# Fitting an antibody to a DUF2845 protein

One lysine stands out at this site on a DUF2845 domain-containing protein from an unclassified *Pseudomonas*. It projects from a strand, offering both a charged tip and a hydrocarbon stem to the binder, an antibody Fv. All structures and outcomes here are computed, so prediction rather than experiment decides how each design fares.

Target: MKLNIWMIGVALMLAASGNDQASMRCASGLIDEGDTISAVVSRCGQPANRRVSAPAVNADGVQAYKSVTVEDWVYGPANGLYQYLRFIDGKLVSIRSARK

Starting design: VH: DVQLQESGPSLVKPSQTLSLTCSVTGDSLTLGLWSWIRKFPGNRLEYMGFVSSSGSTYYNPSLKSRISITRDTSKNQYYLDLNSVTTEDTATYYCANLILPYWGQGTLVTVSA VL: DIVLTQSPATLSVTPGNSVSLSCRASQSVEDYLHWYQQKSHESPRLLIKYASIRESGIPSRFSGSGSGTDFTLSINSVETEDFGMYFCQQDFTKPYTFGGGTKLEIK

The predicted pose of the binder on its target:
């Protein structure tokens, strides 16, 4: 079965080795898993890097069944620390931190 | 194809702990917010909480002292424990991932002496 | 908590006619408002996400509009399979909440 396999594969390419977190402190407050994109931008500002993976489409150009938009955002570096956020259809589902 | 299936007792006595299992097939628990939602008699729906792919949890404040949501990624299952139930906890319980979305079939749990 | 008020509670319609269902939020949810259908003995089925985006596989006779506090689900030319409960749901802020539902029934 290939439901969202393309989107899952793209999402996994951005998973850095690091620590999973439930929340992240930003200049204007905390963000938590389950928060909206607008809440994250409001509290943390624009990310240093933003990658958007559009929903998968069939050969006819129609959106595939149960496909979703995946966004991978990077904040930092701040003192060598990067923070990687993943959104699925506009909802924050993962926060990971790592040093490079 | 992704399937979610609730399992657990259909009858629980007051003051006991309601324990349910959601079994997920066709996908892993690595993506999204894995939730419990209940529907009371009279069609009122309540979002109870989630466990995330990182293992972090969120609980509706209305249930905070009584609810626990956990997961076992090796079994591809996540769980609901609701302590100290009363007859007001009688409802159909669904496991769900609202973002992808997926819903289980639902399981009716009756709390009765 | 954000309260979602759905109206009417029951809507009787002859198949082939068009209807509109209302959902009003007690404070702005921006466009984080989603519409579900639930038929007897079935789990909820997502129809419209983010106020106006039809989920894949949902017939084009379903459409959604609105933003902020006032939202509408429209069904053009209701078909017999459309009868059942309709719920709005917000995930703008925790706790996420559902409306009380509108029952769509045959006239």
């Amino acid at each position: 079965m290939k439901l969202n396999i393309w989107m899952i594969g793209v999402a996994l390419m951005l998973a850095a080795s690091g620590n999973d977190q439930a929340s992240m402190r930003c200049a204007s407050g905390l963000i938590d898993e389950g928060d909206t994109i607008s809440a994250v931008v409001s509290r943390c500002g624009q990310p240093a890097n933003r990658r958007v993976s559009a929903p998968a489409v069939n050969a006819d150009g129609v959106q595939a069944y149960k496909s979703v938009t995946v966004e991978d955002w990077v904040y930092g570096p701040a003192n060598g620390l990067y923070q990687y956020l993943r959104f699925i259809d506009g909802k924050l589902v993962s926060i990971r931190s790592a040093r490079k | 194809d992704v399937q979610l299936q609730e399992s657990g007792p259909s009858l629980v006595k007051p003051s006991q702990t309601l324990s349910l299992t959601c079994s997920v097939t066709g996908d892993s628990l690595t993506l999204g917010l894995w939730s419990w939602i209940r529907k009371f008699p009279g069609n009122r729906l309540e979002y109870m909480g989630f466990v995330s792919s990182s293992g972090s949890t969120y609980y509706n404040p209305s249930l905070k002292s009584r609810i626990s949501i956990t997961r076992d990624t090796s079994k591809n299952q996540y769980y609901l424990d609701l302590n100290s139930v009363t007859t007001e906890d009688t409802a159909t319980y669904y496991c769900a991932n609202l973002i992808l979305p997926y819903w289980g079939q639902g399981t009716l749990v009756t709390v009765s002496a | 908590d954000i309260v979602l008020t759905q109206s009417p509670a029951t809507l009787s319609v002859t198949p082939g006619n068009s209807v509109s269902l209302s959902c009003r939020a007690s404070q702005s949810v921006e466009d984080y408002l989603h519409w579900y259908q639930q038929k007897s003995h079935e789990s909820p089925r997502l129809l419209i996400k983010y106020a106006s985006i039809r989920e894949s596989g949902i017939p084009s006779r379903f459409s959604g509009s609105g933003s902020g506090t006032d939202f509408t689900l429209s069904i053009n030319s209701v078909e017999t399979e459309d009868f059942g409960m309709y719920f709005c749901q917000q995930d703008f802020t925790k706790p996420y909440t559902f409306g009380g539902g509108t029952k769509l029934e045959i006239k």

Numbering is sequential along each chain, not by an antibody scheme. Initially, that lysine, target Lys91, forms a salt bridge with light Asp91 and lies against heavy Ile99. Nearby, target Glu33 accepts hydrogen bonds from heavy Ser52 and Ser54. Each design is compared with its parent, the best design so far.

## CDR-H3 and CDR-H1

Carrying heavy L100F and light F92Y, the modelled complex appears more stable than the starting one. In CDR-H3, heavy Phe100 rests on target Val68 as leucine did, but offers a broader nonpolar face. In CDR-L3, light Tyr92 only grazes target Thr36. The contacts do not reveal which mutation helps, and both pass into the new parent.

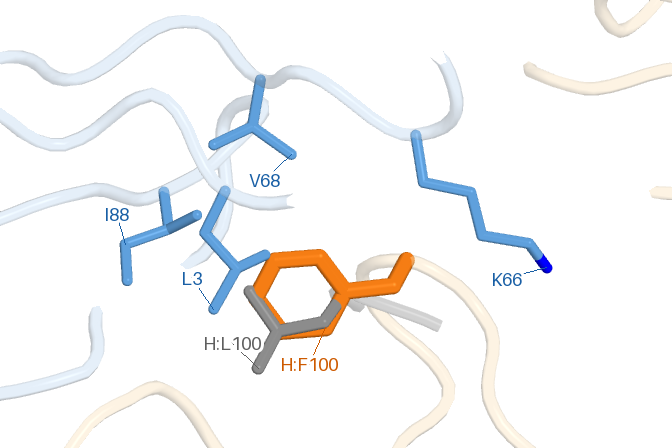
Heavy L100F, with the old side chain in gray, the new in orange, and target residues including Lys66, Val68 and Ile88 in blue. Dashes in these pictures mark polar contacts in a single prediction; the discussion ignores those that don't recur across predictions.

In the design with heavy D27S and F100I, the predicted hold on the target is weaker. Heavy position 27, in CDR-H1, makes no lasting contact either way, while heavy Ile100 merely brushes target Val68. The branched side chain probably fits this surface less well than the ring. The parent stays.

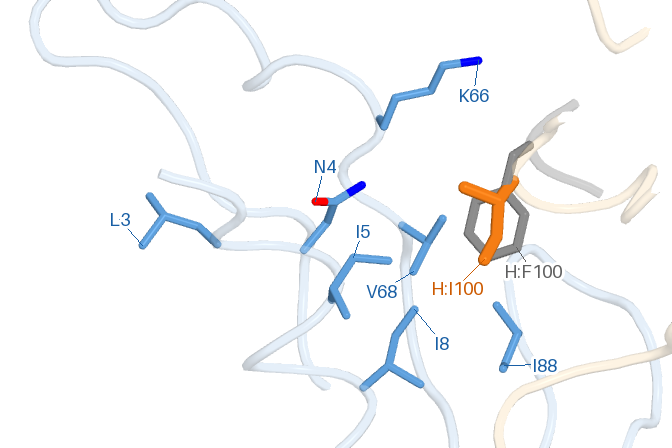
Heavy F100I with target residues including Ile5, Lys66 and Val68.

Once heavy G32R and Y102H are introduced, binding is expected to decrease sharply. Heavy His102 trades packing against target Lys66 for a hydrogen bond to target Tyr65, and heavy Arg32 makes only glancing contacts. Heavy Ile99 and Phe100 lose their packing on target Ile88 and Val68, respectively, which suggests that the pair unsettles CDR-H3. Neither mutation is kept.

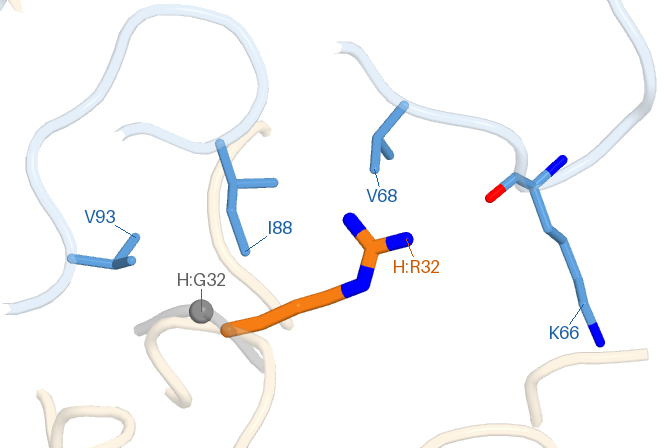
Heavy G32R beside target Lys66, Val68, Ile88 and Val93.

## CDR-H1, CDR-H2 and CDR-L3

Under heavy L33V and light Y96W, predicted affinity moves steeply downward. In the parent, which is retained, heavy Leu33 lies against target Lys91 and Val93, and light Tyr96 hydrogen-bonds to the backbone of target Gly34. Valine may be too short to replace the leucine, but the mutant has no reliable pose to inspect.

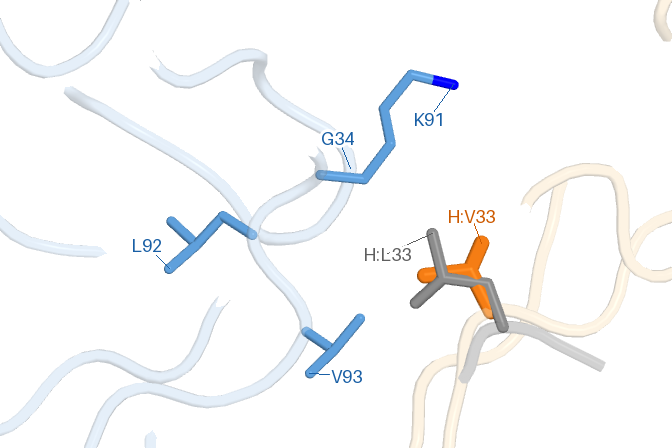
Heavy L33V with target Gly34, Lys91, Leu92 and Val93.

Carrying heavy S52K and Y102G, the modelled complex appears far less stable, and the parent stands. Lysine replaces the small CDR-H2 hydroxyl that bonds to target Glu33, while glycine removes the ring resting on target Lys66. The binder cannot be placed with confidence, so either loss could be responsible.

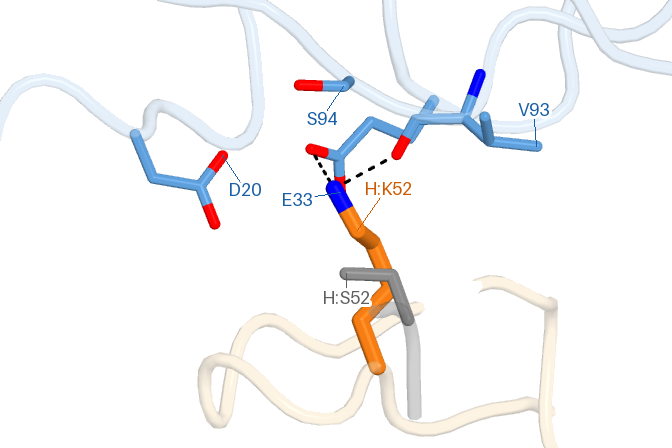
Heavy S52K near target Asp20, Glu33, Val93 and Ser94.

In the design with heavy D27Y and G32A, the computed hold is much weaker. Heavy Tyr27 just reaches target Ile88, and heavy Ala32 loses glycine's faint contacts with target Ile88 and Val93. Contacts are gained elsewhere, so the interface does not explain the drop; perhaps CDR-H1 needs glycine's backbone freedom. The pair is dropped.

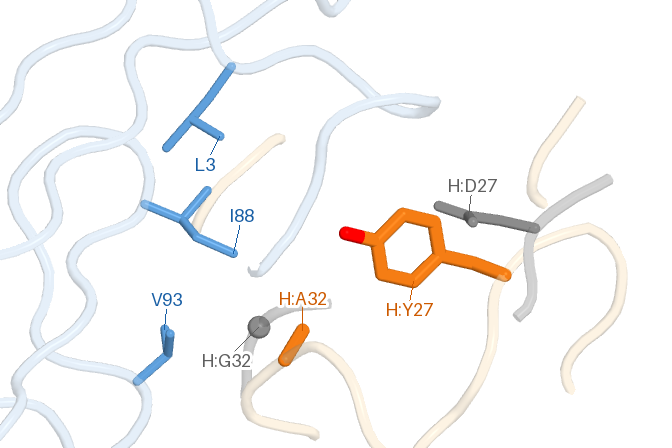
Heavy D27Y and G32A with target Leu3, Ile88 and Val93.

With heavy L31I and light Y96W, binding is expected to stay about level with the parent, which remains in place. Heavy Ile31 meets target Ile88 more loosely than leucine did. Light Trp96 gives up the hydrogen bond to target Gly34 but lies against that residue and target Lys91. Since tryptophan is tolerated here, heavy L33V is the likelier cause of the earlier drop involving light Y96W.

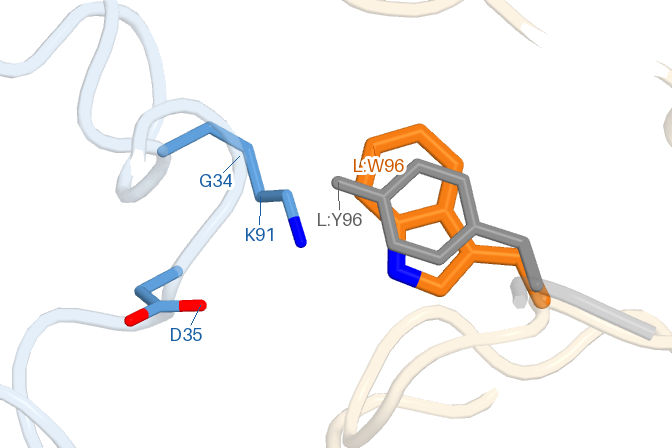
Light Y96W beside target Gly34, Asp35 and Lys91.

Under heavy S52N and light K94Y, predicted affinity falls a long way, and neither is kept. Both original residues hydrogen-bond to target Glu33, with light Lys94 reaching its backbone and also touching target Gly34. The new pose is uncertain, but disturbing these partners and removing a positive charge beside an acidic stretch are plausible costs.

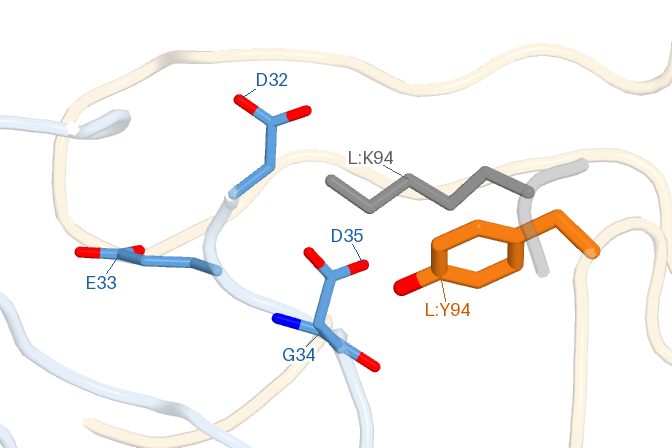
Light K94Y with target Asp32, Glu33, Gly34 and Asp35.

Carrying heavy S52Y and Y102W, the modelled complex appears much less stable, leaving the parent unchanged. Larger rings replace the partners of target Glu33 and Lys66, and no dependable pose emerges. Lysine, asparagine and tyrosine at heavy position 52 all accompany large losses, suggesting room for little more than serine, although none is tested alone.

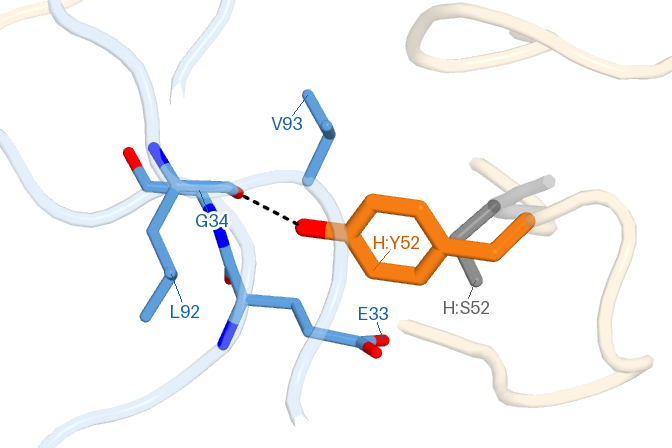
Heavy S52Y near target Glu33, Gly34, Leu92 and Val93.

## The CDR-H2 serines, CDR-H1 and CDR-L1

In the design with heavy S56I and light Y32E, the predicted hold is weaker. Heavy Ile56 extends the contact with target Ala22 to target Gln21 and Glu33. In CDR-L1, light Glu32 keeps tyrosine's contact with target Thr36 but loses target Ser38. That loss, or a nonpolar group crowding polar residues, may be the cost. The parent stays.

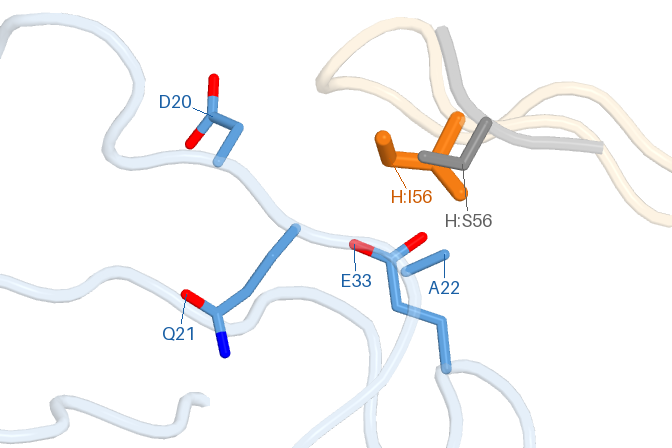
Heavy S56I beside target Asp20, Gln21, Ala22 and Glu33.

Once heavy S53R and Y102R are introduced, binding is expected to decrease. Heavy Ser53 only skimmed target Val93 and Ser94, whereas arginine forms a salt bridge with target Asp20. However, the pose shifts, and target Lys66 loses both the ring of heavy Tyr102 and its hydrogen bond to the backbone of heavy Pro101. The new charge pair apparently cannot compensate, and the design is set aside.

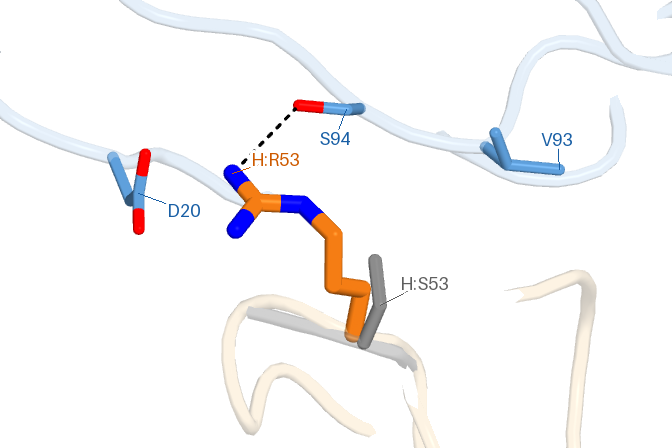
Heavy S53R with target Asp20, Val93 and Ser94.

Under heavy G32L and L33N, computed affinity drops sharply, so the parent is retained. The mutations add bulk at the CDR-H1 glycine and put a polar amide where leucine met target Lys91 and Val93. Either could disrupt the fit, but the pose is too uncertain to tell.

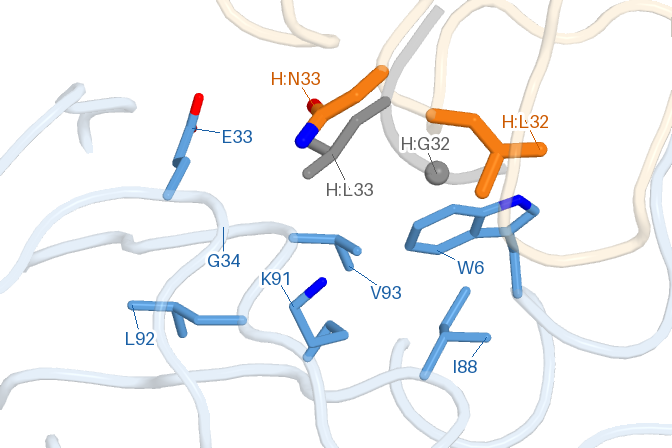
Heavy L33N and G32L with target residues including Glu33, Ile88, Lys91 and Val93.

Carrying heavy L31G and light Y32D, the modelled complex appears more stable, and this design becomes the parent. Heavy Gly31 gives up leucine's contact with target Ile88, which heavy Phe100 now meets. Light Asp32 loses target Ser38 but adds a hydrogen bond to target Thr36. Glutamate made no such bond, so the shorter side chain may place its acceptor better, though the gain cannot be assigned to either mutation alone.

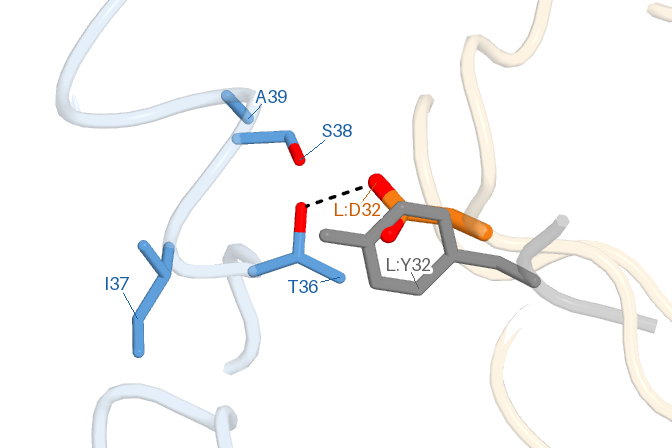
Light Y32D beside target Thr36, Ile37, Ser38 and Ala39.

## Around target Gly34 and Thr36

In the design with heavy F50L and L98Y, the predicted hold is stronger, and both mutations enter the parent. In CDR-H2, heavy Leu50 loses phenylalanine's contacts with target Glu33 and Gly34. In CDR-H3, where heavy Leu98 had no steady partner, tyrosine lies against target Gly34 and Lys91. It hydrogen-bonds to the glycine's backbone and, through its own backbone, to the lysine. Shrinking one side chain may make room for the other.

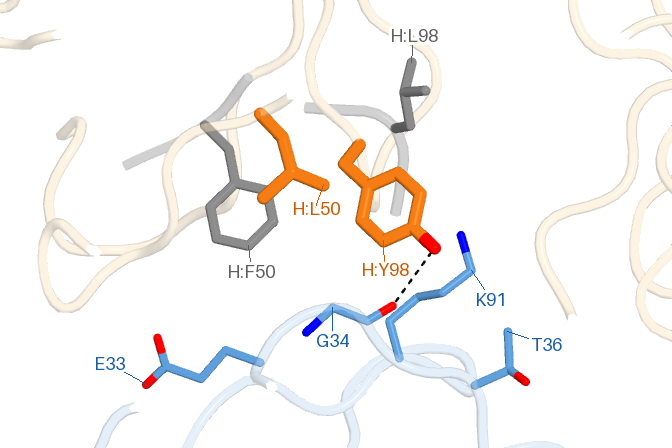
Heavy L98Y and F50L with target Glu33, Gly34, Thr36 and Lys91.

With light D32N and Y96W, binding is expected to stay roughly level, and the parent is kept. Light Asn32 preserves the hydrogen bond to target Thr36, suggesting that a charge is unnecessary there. Light Trp96 meets target Gly34 more closely than tyrosine did, but the salt bridge from light Asp91 to target Lys91 disappears. These effects may cancel.

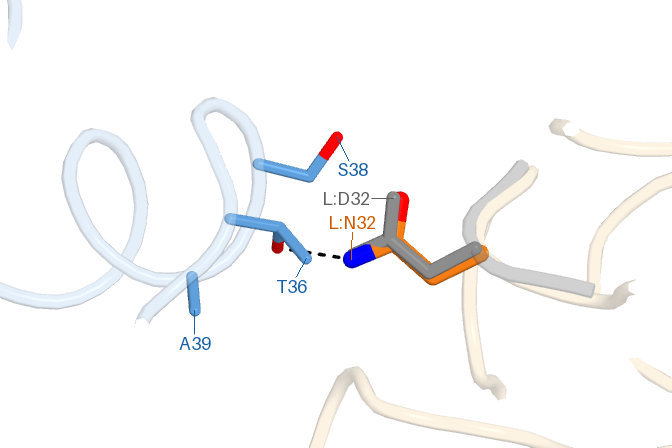
Light D32N near target Thr36, Ser38 and Ala39.

## The whole interface

Best design: VH: DVQLQESGPSLVKPSQTLSLTCSVTGDSLTGGLWSWIRKFPGNRLEYMGLVSSSGSTYYNPSLKSRISITRDTSKNQYYLDLNSVTTEDTATYYCANYIFPYWGQGTLVTVSA VL: DIVLTQSPATLSVTPGNSVSLSCRASQSVEDDLHWYQQKSHESPRLLIKYASIRESGIPSRFSGSGSGTDFTLSINSVETEDFGMYFCQQDYTKPYTFGGGTKLEIK

It carries heavy L31G, F50L, L98Y and L100F with light Y32D and F92Y. Its interface is confidently modelled, and it is predicted to bind far better than the starting design.

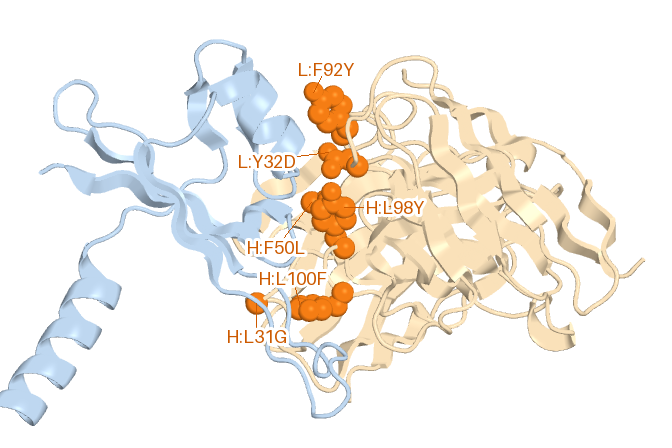
The final complex, with the target pale blue, the binder pale orange, and side chains that differ from the start as orange spheres.

The predictions favor a binder that meets both parts of target Lys91, with an acid at light position 91 for its charge and heavy Tyr98 and Ile99 packed alongside. They also favor aromatic rings in CDR-H3, with Tyr98 on target Gly34, Phe100 on target Val68 and Tyr102 on target Lys66.

The target's polar residues are best matched by small hydroxyls at heavy positions 52 and 54 for target Glu33, and by a short hydrogen-bonding side chain at light position 32 for target Thr36. Lysines suit the other acids: light Lys49 pairs with target Asp89, and light Lys94 with target Asp32 and Asp35.

Because the mutations come in pairs, rules for single positions remain inferences. Even so, the predictions argue against enlarging heavy Gly32 or Ser52, replacing heavy Leu33 or Tyr102, or gaining a new salt bridge at the expense of the CDR-H3 contacts.